The target is a putative esterase from Actinomycetes.

Target sequence: MVSVQAKLRMAALRASGQKRFYDNASALHHRLPRHQKPSMARPPRKIRRRVDVGQHEVNGFPCFTFRPRTEPASDLHVLHLHGGGYVEQVEKHHWTYAADLVARLGCAVTLPVYPLVPHHDHTATIPMVQAAHDGIEAERVVVSGDSAGGALALAIAQNLRAAGRPQPERLILYSPWLDVLLEDPVSELLDETDPMLGIAGLREAGRMYAEGTDPRDPLVSPIHADPAGLAPITLFIGTRDVLLPDCRRFRARARDAGTEVDYREYPGMFHNWLMQAIPEGVEAMNHVERLLRRRPVTTPSAPGRGSSPTPG

Starting minibinder sequence: SEEEERQKVTKALRKFRKKKKEYKKAKKSGTSSLYSAKEIRKALNKIAERFPKYMNPDAVDILLNM

A model of the two together, with the target as the first chain:
Amino acid sequence: MVSVQAKLRMAALRASGQKRFYDNASALHHRLPRHQKPSMARPPRKIRRRVDVGQHEVNGFPCFTFRPRTEPASDLHVLHLHGGGYVEQVEKHHWTYAADLVARLGCAVTLPVYPLVPHHDHTATIPMVQAAHDGIEAERVVVSGDSAGGALALAIAQNLRAAGRPQPERLILYSPWLDVLLEDPVSELLDETDPMLGIAGLREAGRMYAEGTDPRDPLVSPIHADPAGLAPITLFIGTRDVLLPDCRRFRARARDAGTEVDYREYPGMFHNWLMQAIPEGVEAMNHVERLLRRRPVTTPSAPGRGSSPTPG
Amino acid sequence: SEEEERQKVTKALRKFRKKKKEYKKAKKSGTSSLYSAKEIRKALNKIAERFPKYMNPDAVDILLNM
């Protein structure tokens, strides 16, 4: 049953007009400067009081690493790739999420402030986040991403496989955006009930991101990637999300290919609810915490291990 | 072509969605619906039979629970 807090949050999203940014290409372009302010590219002062904040550059772009303030970080290092349709700069809830992981797990968290459209496209963004990943020296590396960042996590995993390099311990995907074209006809119908995303605006953002390449390229639209040999996947998706049909299809393809998928579908939840201060967000974060406190067996892939059952 | 088939599927799903919205509105207000729950499911299943490439069981489940 959907919590009162989640219902109120969806009503507030609808009343705020937040979905309007994604109404169409014109709305997206007109409102873009509000979503790319330079001050957004740095952690808020509140965050600096919670965690130790390191900064370095990757391919000329800022990259921040959060660590515990008073204790050495554990052997776990999370690379988190923020969402925002490749058009929106990192937001306060992304910084909060990264700080929350450090507080819960005592881990290090790296958050790249990667290049955004329209000034850059996938040819700058993917190499930058790949280089951020490659610079991490830790016993346990987890790659996570929300929305567009989920696709970047899968792009990193594909590149590692193609290079014959070790996969991360796990990919953790929050409402991942797997098809920049949103070709599934069912997504068109979900636009009516999604309080946050709009298909027309997402397609325009995706066009800019894919510029100069086929938008069906597996690095741009991971729905077309071969899932065999990728890291184990934890995937969260809500049923009030235009991205749901592609997530269900990706789950099926990955399982058929022998890739572990811990699939967490939340009835009635909206896009990227885990980043919200609501009971369902806390519940999902508790799952991530439990998952990451467990040390994996040292095998590069664990074929034949069952996925978690579909939540019922 | 694939684009033409997608357009046909989308049109059929929009018609289904109008029926389902009328059904839900009538149920919520306690008034008679033009359609039964069984008729709503049957209409969706016919679309799934016509367009199997786009209408797997997962898609049917999504549309029924909207």
């Amino acid at each position: 049953m959907v919590s009162v807090q989640a219902k109120l949050r969806m009503a507030a999203l609808r009343a705020s007009g937040q979905k309007r940014f994604y109404d169409n290409a014109s709305a997206l372009h007109h409102r873009l400067p509000r979503h790319q302010k330079p001050s957004m590219a740095r952690p808020p002062r509140k965050i600096r009081r919670r965690v130790d904040v390191g900064q370095h550059e990757v391919n000329g772009f800022p990259c921040f690493t959060f660590r515990p303030r008073t204790e050495p970080a554990s052997d776990l290092h999370v690379l988190h790739l923020h969402g925002g349709g490749y058009v929106e700069q990192v937001e306060k809830h992304h910084w909060t999420y990264a700080a929350d992981l450090v507080a819960r797990l005592g881990c290090a968290v790296t958050l790249p402030v990667y290049p955004l459209v329209p000034h850059h496209d996938h040819t700058a963004t993917i190499p930058m986040v790949q280089a951020a990943h490659d610079g991490i020296e830790a016993e346990r590396v987890v790659v996570s991403g929300d929305s567009a960042g989920g696709a970047l996590a899968l792009a990193i995993a594909q590149n590692l496989r193609a290079a014959g390099r070790p996969q991360p311990e796990r990919l953790i995907l929050y409402s991942p955006w797997l098809d920049v074209l949103l070709e599934d006809p069912v997504s068109e119908l979900l636009d009516e009930t999604d309080p946050m995303l709009g298909i027309a605006g997402l397609r325009e953002a995706g066009r800019m991101y894919a510029e100069g390449t086929d938008p069906r390229d597996p690095l741009v639209s991971p729905i077309h990637a071969d899932p065999a040999g990728l890291a184990p996947i934890t995937l969260f998706i809500g049923t009030r999300d235009v991205l749901l049909p592609d997530c269900r299809r990706f789950r099926a393809r990955a399982r058929d290919a022998g890739t572990e998928v811990d699939y967490r579908e939340y009835p009635g939840m909206f896009h990227n609810w885990l980043m919200q201060a609501i009971p369902e967000g806390v519940e999902a974060m508790n799952h991530v915490e439990r998952l990451l406190r467990r040390r994996p067996v040292t095998t590069p892939s664990a074929p034949g291990r069952g996925s978690s059952p579909t939540p019922g | 072509s694939e684009e033409e088939e997608r357009q046909k599927v989308t049109k059929a799903l929009r018609k289904f969605r109008k029926k389902k919205k009328e059904y839900k509105k009538a149920k919520k207000s306690g008034t008679s619906s033009l359609y039964s729950a069984k008729e709503i499911r049957k209409a969706l299943n016919k679309i799934a039979e016509r367009f199997p490439k786009y209408m797997n069981p997962d898609a049917v489940d999504i549309l029924l629970n909207m």

Nothing here is measured in an assay; the structures and all effects on binding are a model's predictions.

## Trial 1

Four edits go into the starting binder: Leu13 to Phe, Arg14 to Gln and Arg17 to Met in helix 1, and Ala59 to Val in helix 3. Leu13 rests on target Pro185 and Leu189, and Ala59 grazes target Val186. Arg14 forms a salt bridge with target Glu188, while Arg17 lies against target Leu189 and pairs with Glu192.

The set is predicted to be very harmful. No reliable bound structure emerges, so the lost salt bridges are only a possible cause. The starting design remains the template, the best design so far and the base for the next trial.

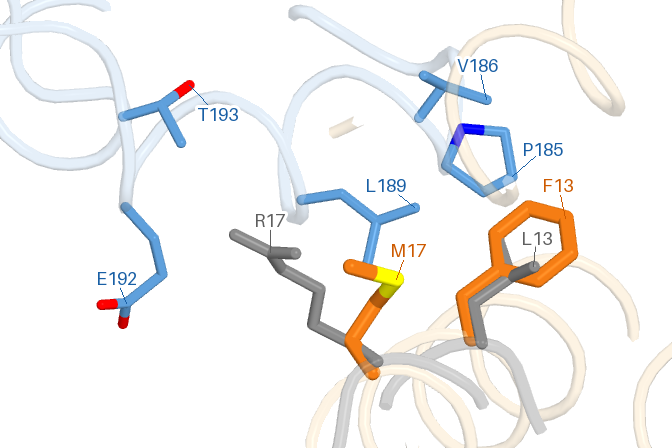
Leu13 to Phe and Arg17 to Met near target Pro185, Leu189 and Glu192, with old side chains gray, new ones orange and target residues blue. These views use one predicted model apiece and draw its polar contacts as dashes; the description keeps to bonds found in a majority of the models.

## Trial 2

Binder helix 1 takes Arg6 to Tyr, Leu13 to Ile, Arg14 to Asn and Lys21 to His. Arg6, Arg14 and Lys21 pair with target Glu183, Glu188 and Glu192 respectively, and Leu13 covers target Pro185 and Leu189.

This variant badly underperforms in silico and is dropped. Its placement on the target is uncertain. Stripping positive charge from a helix that faces glutamates plausibly hurts, though no single edit can be blamed.

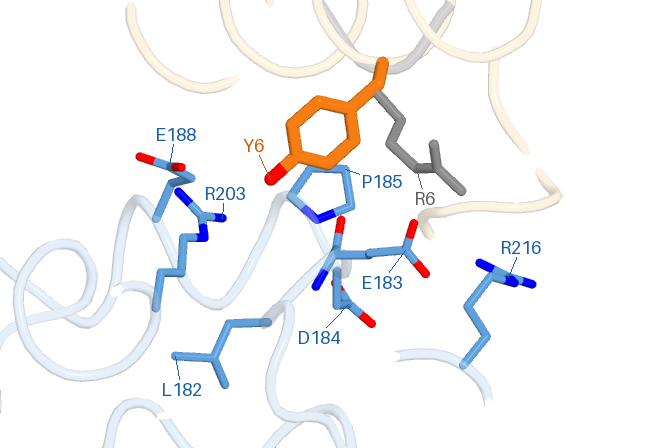
Arg6 to Tyr near target Glu183, Arg203 and Arg216, with the variant overlaid on the template's pose.

## Trial 3

The edit is Arg17 to Tyr in binder helix 1. The arginine lies along target Leu189 and forms a salt bridge with Glu192.

It is predicted to be helpful, and the variant becomes the template. Tyr17 gives up the charge pair but sits against both target residues. A broad, rigid ring probably covers the leucine better than a flexible arginine does, while binder Lys21 still offers target Glu192 a countercharge.

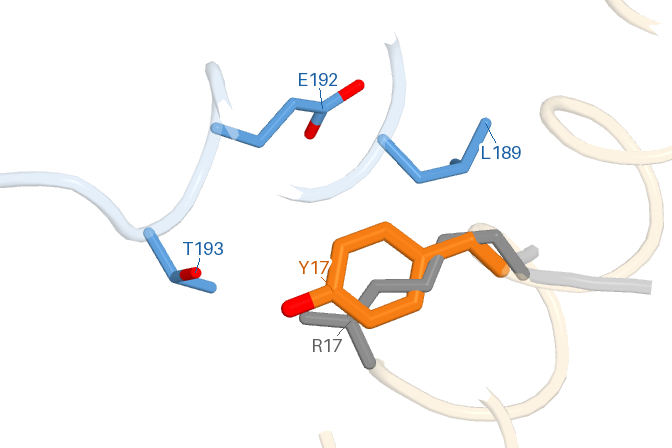
Arg17 to Tyr beside target Leu189, Glu192 and Thr193.

## Trial 4

Arg14 to Glu in binder helix 1 accompanies Asp58 to Glu, Ile62 to Val and Leu63 to Lys in helix 3. Arg14 pairs with target Glu188 and Glu192, and Asp58 with target Arg248 and Arg251. Ile62 nestles among target Val186, Leu190, Leu244, Pro245 and Arg248, and Leu63 meets target Val186 and Leu189.

In silico, the combination underperforms by a wide margin, and the template stands. There is no dependable structure to inspect. Likely liabilities include an acid facing acids, a lysine on a nonpolar patch and less bulk at position 62.

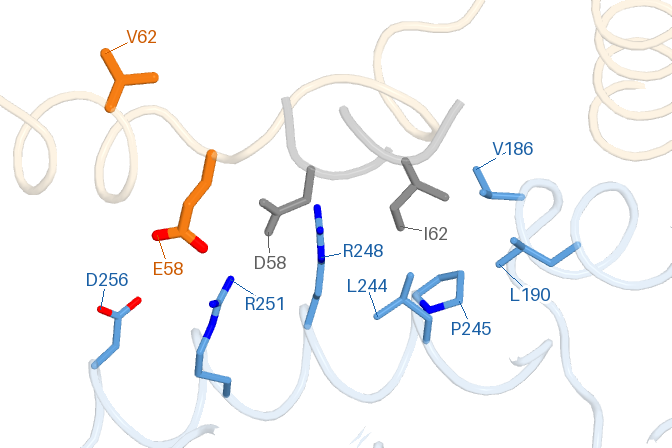
Ile62 to Val and Asp58 to Glu near target Leu190, Leu244, Arg248 and Arg251, with the variant overlaid on the template's pose.

## Trial 5

Ala59 to Val is made alone in binder helix 3, where the alanine just brushes target Val186.

The edit is predicted to be harmful and is not kept. Val59 makes fuller contact with target Val186, so the contacts do not explain the loss. A beta-branched side chain may fit awkwardly here or weaken the helix.

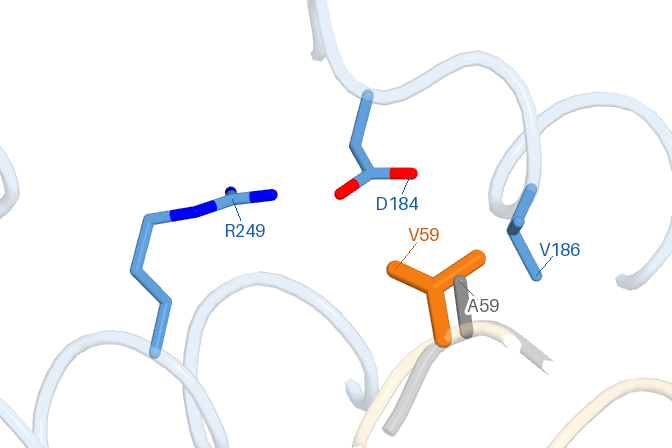
Ala59 to Val beside target Asp184, Val186 and Arg249.

## Trial 6

Thr10 to Ile changes a residue in binder helix 1 that leans on target Glu188.

The variant outperforms the template in silico and replaces it. Ile10 keeps that contact and also reaches target Pro185, and binder Arg6 gains a hydrogen bond to the backbone of target Glu183. The larger nonpolar side chain likely extends the binder's cover over the proline ring.

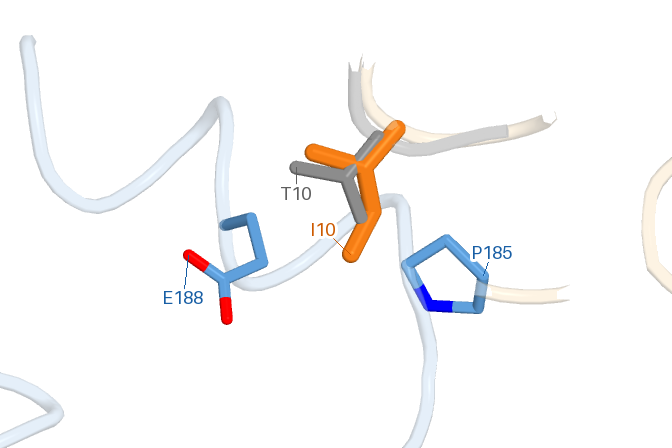
Thr10 to Ile beside target Pro185 and Glu188.

## Trial 7

Ala59 to Ser adds a hydroxyl where binder helix 3 skims target Val186.

The change is predicted to be harmless, with no real gain, so the template keeps alanine. Ser59 makes the same faint contact. Taken with the valine result, this suggests that the position suits a small side chain.

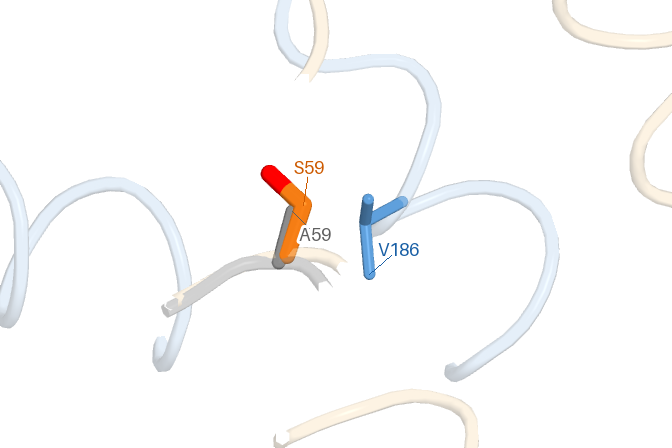
Ala59 to Ser beside target Val186.

## Trial 8

The edit is Asp58 to Asn in binder helix 3. The aspartate forms salt bridges with target Arg248 and Arg251; it also rests against Arg248 and hydrogen bonds to it through its own backbone.

The variant underperforms in silico and is set aside. Asn58 retains the packing and hydrogen bond but loses the salt bridges. Since the two side chains are nearly the same shape, the negative charge appears to be what matters.

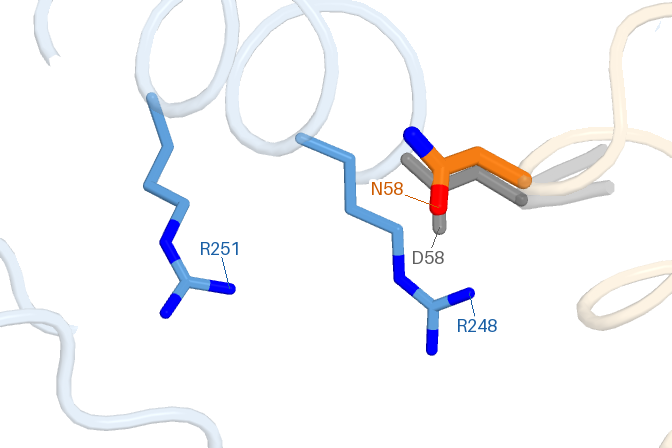
Asp58 to Asn beside target Arg248 and Arg251.

## Trial 9

Lys8 to Ala shortens a side chain in binder helix 1 that has no lasting contact with the target.

Performance in silico is about level, and the template is unchanged. Ala8 also stays clear of the target, so this lysine's charge seems to contribute little to the interface.

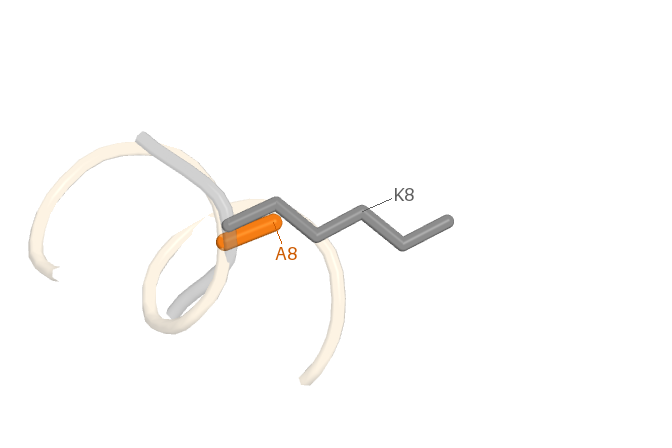
Lys8 to Ala, with no target residue near enough to draw.

## Trial 10

Arg6 to Pro falls early in binder helix 1. The arginine lies against target Glu183, hydrogen bonds to its backbone and pairs with Glu188, while sitting near the like charge of target Arg203.

Proline is predicted to be harmful here, and Arg6 stays. Pro6 makes no sustained contact with the target. The lost interactions, perhaps with some distortion of the helix, probably outweigh any relief of charge repulsion.

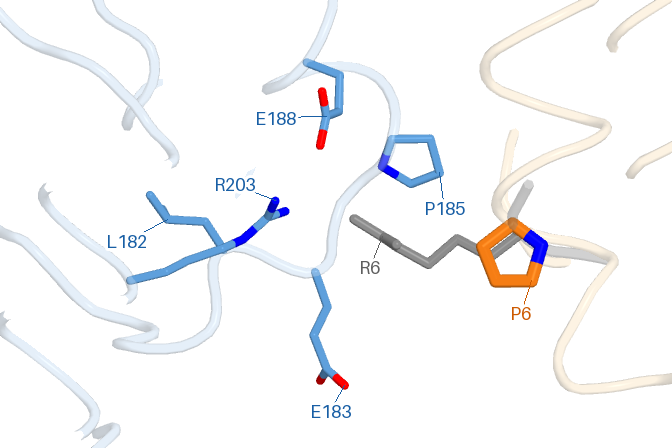
Arg6 to Pro near target Glu183, Glu188 and Arg203.

## Trial 11

Binder helix 2 takes Asn45 to Ala and Glu49 to Gln, and helix 3 takes Ala59 to Ser and Leu63 to Met. Asn45 and Glu49 do not engage the target. Ala59 grazes target Val186, and Leu63 sits on target Val186 and Leu189.

Together the edits are predicted to be helpful, and all four enter the template. Ser59 and Met63 keep their predecessors' contacts, and the helix 2 positions remain outside the interface. Binder Leu13 now reaches target Val186, while binder Arg6 loses its hydrogen bond to target Glu183. Flexible methionine may let the nonpolar surfaces settle together, or Ala45 may steady its helix, but neither is tested alone.

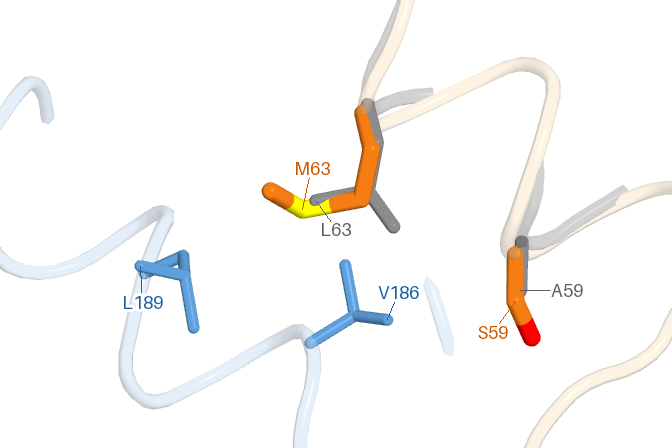
Leu63 to Met and Ala59 to Ser beside target Val186 and Leu189.

## Trial 12

Pro57 to Asp alters the beginning of binder helix 3, where the proline has no regular target partner.

The edit is predicted to be harmless but is not adopted. Asp57 finds no partner either, although it is next to Asp58. The backbone hydrogen bond from binder Asp58 to target Arg248 disappears at no evident cost.

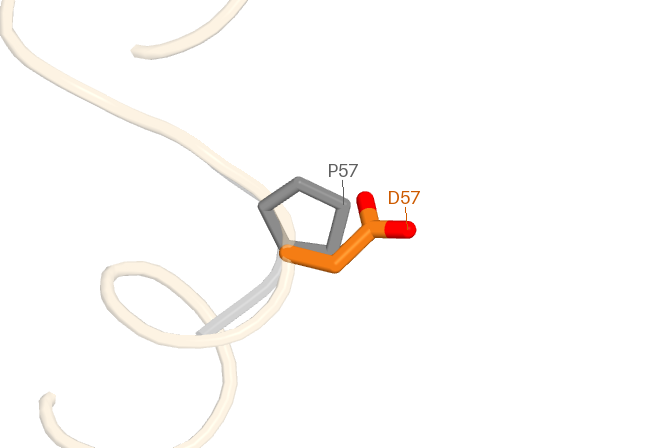
Pro57 to Asp, with no target residue within drawing range.

## Trial 13

Asp58 to Tyr replaces the binder acid that pairs with target Arg248 and Arg251.

In silico the variant underperforms, so Asp58 is retained. Tyr58 keeps the backbone hydrogen bond and packing with target Arg248 and reaches Ala252. Binder Ser59 gains a hydrogen bond to target Asp184 and closer contact with Val186. As with asparagine, however, the salt bridges are gone, and the added contacts apparently cannot replace them.

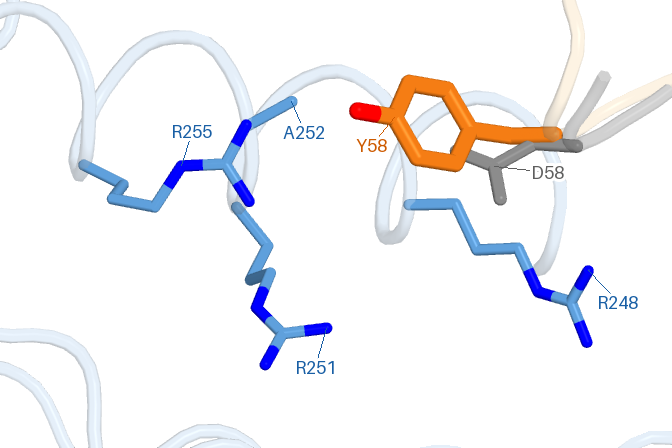
Asp58 to Tyr near target Arg248, Arg251, Ala252 and Arg255.

## Trial 14

The edit is Val9 to Pro, within binder helix 1, where the valine rests on target Pro185.

It is predicted to be strongly harmful and is discarded. Pro9 still meets target Pro185, but distant contacts shift. Binder Tyr17 and Lys21 let go of target Glu192, and binder Asp58 loses its salt bridge to target Arg248. Binder Arg14, Met55 and Asn56 pick up target Glu192, Pro185 and Arg249 respectively. Proline lacks the backbone NH that a helix uses for hydrogen bonding, so it may bend helix 1 and reseat the binder.

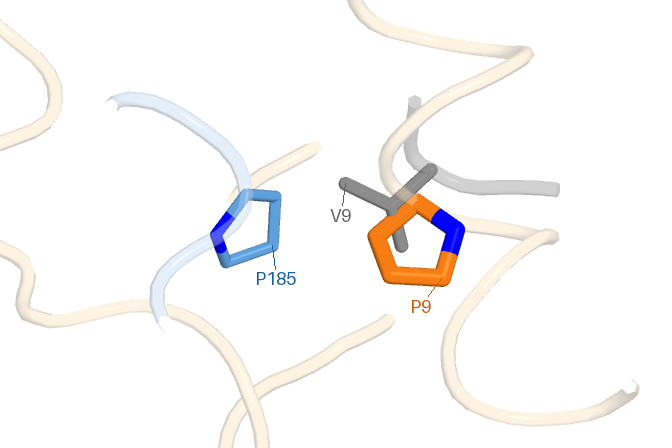
Val9 to Pro beside target Pro185.

## Trial 15

Ala43 to Met enlarges a residue in binder helix 2 that lies outside the interface.

The variant roughly matches the template in silico and is not carried forward. Met43 makes no stable target contact either, which probably explains the indifference.

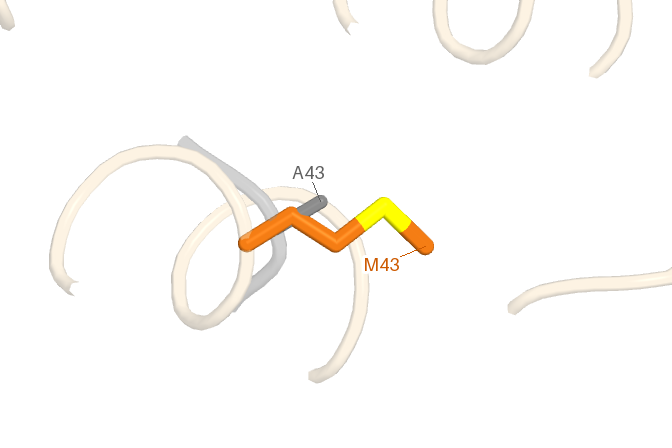
Ala43 to Met, with no target residue close enough to show.

## Trial 16

Lys8 to Ala recurs on the current template, where this binder lysine still has no consistent target contact.

Again it is predicted to be harmless, and the template holds. Ala8 gains no partner. The backbone hydrogen bond between binder Asp58 and target Arg248 drops out, as in trial 12, suggesting that it is dispensable.

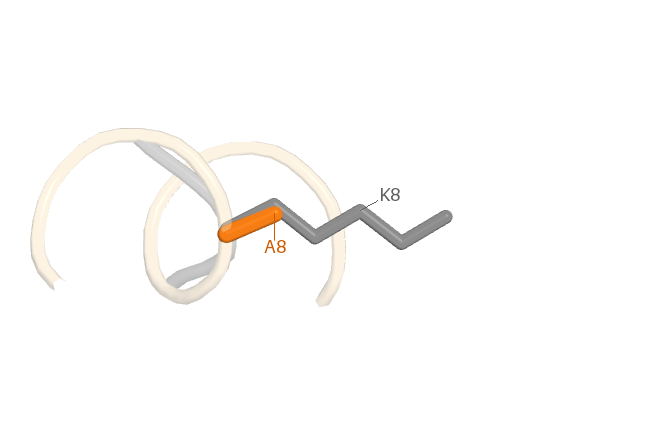
Lys8 to Ala, with no target residue near enough to appear.

## Trial 17

The binder edits are Leu13 to Phe in helix 1, Ala48 to Ile in helix 2, Met63 to Leu in helix 3 and Met66 to Ile at the chain's end. Leu13 covers target Pro185, Val186 and Leu189, while Ala48 is outside the interface. Met63 touches target Val186 and Leu189, and Met66 touches target Leu189 and Leu190.

The variant underperforms severely in silico, leaving the template in place. Phe13 keeps the same partners, but Leu63 loses target Val186, and Ile66 trades target Leu190 for Thr193. Binder Lys21 and Asp58 lose their salt bridges to target Glu192 and Arg248 respectively, although binder Arg6, Arg14 and Tyr17 gain contacts. The bulky phenylalanine may displace its neighbors, but its effect cannot be separated from the rest.

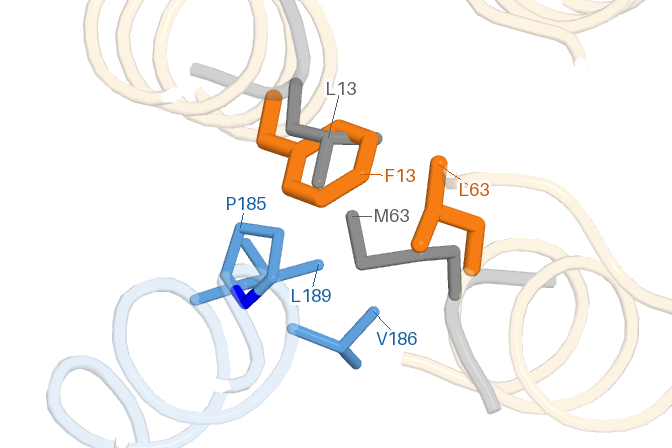
Leu13 to Phe and Met63 to Leu beside target Pro185, Val186 and Leu189.

## Final design

The best design is the template from trial 11, which far outperforms the start in silico and has a confidently predicted interface. It carries Thr10 to Ile, Arg17 to Tyr, Asn45 to Ala, Glu49 to Gln, Ala59 to Ser and Leu63 to Met.

Final sequence: SEEEERQKVIKALRKFYKKKKEYKKAKKSGTSSLYSAKEIRKALAKIAQRFPKYMNPDSVDIMLNM

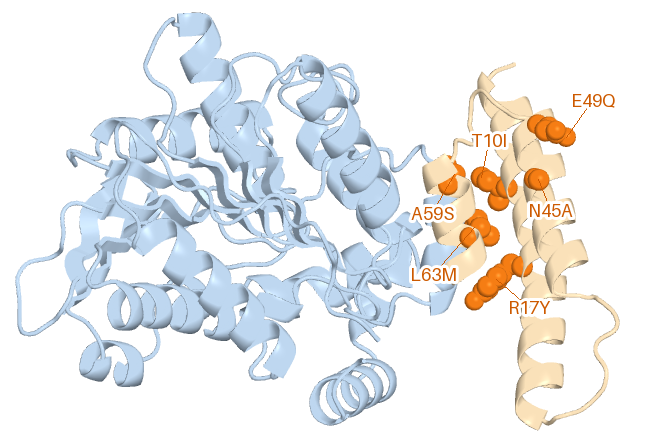
The final complex, with the target pale blue, the binder pale orange and side chains that differ from the start as orange spheres.

## What this target wants

The predictions favor nonpolar cover over target Pro185, Val186, Leu189 and Leu190. Binder Val9, Ile10, Leu13, Ile62, Met63 and Met66 supply it, with Tyr17 and Tyr54 adding aromatic rings and Ile62 also reaching target Leu244 and Pro245. Isoleucine at 10 and tyrosine at 17 have the clearest support, since each helps as a single edit.

Around that patch, the predictions favor complementary charges: binder Arg14 and Lys21 against target Glu188 and Glu192, binder Arg6 beside target Glu183, and binder Asp58 and Asp61 against target Arg248. Asp58 also pairs with target Arg251, and neither neutral replacement matches it.

They disfavor proline at binder positions 6 and 9, loss of the acid at 58, and valine at 59, where alanine or serine fits. Every set of edits that replaces binder Leu13 or Arg14 fares very poorly, though neither position is tested alone. Single edits at binder positions 8, 43 and 57, away from the contacts, make little predicted difference.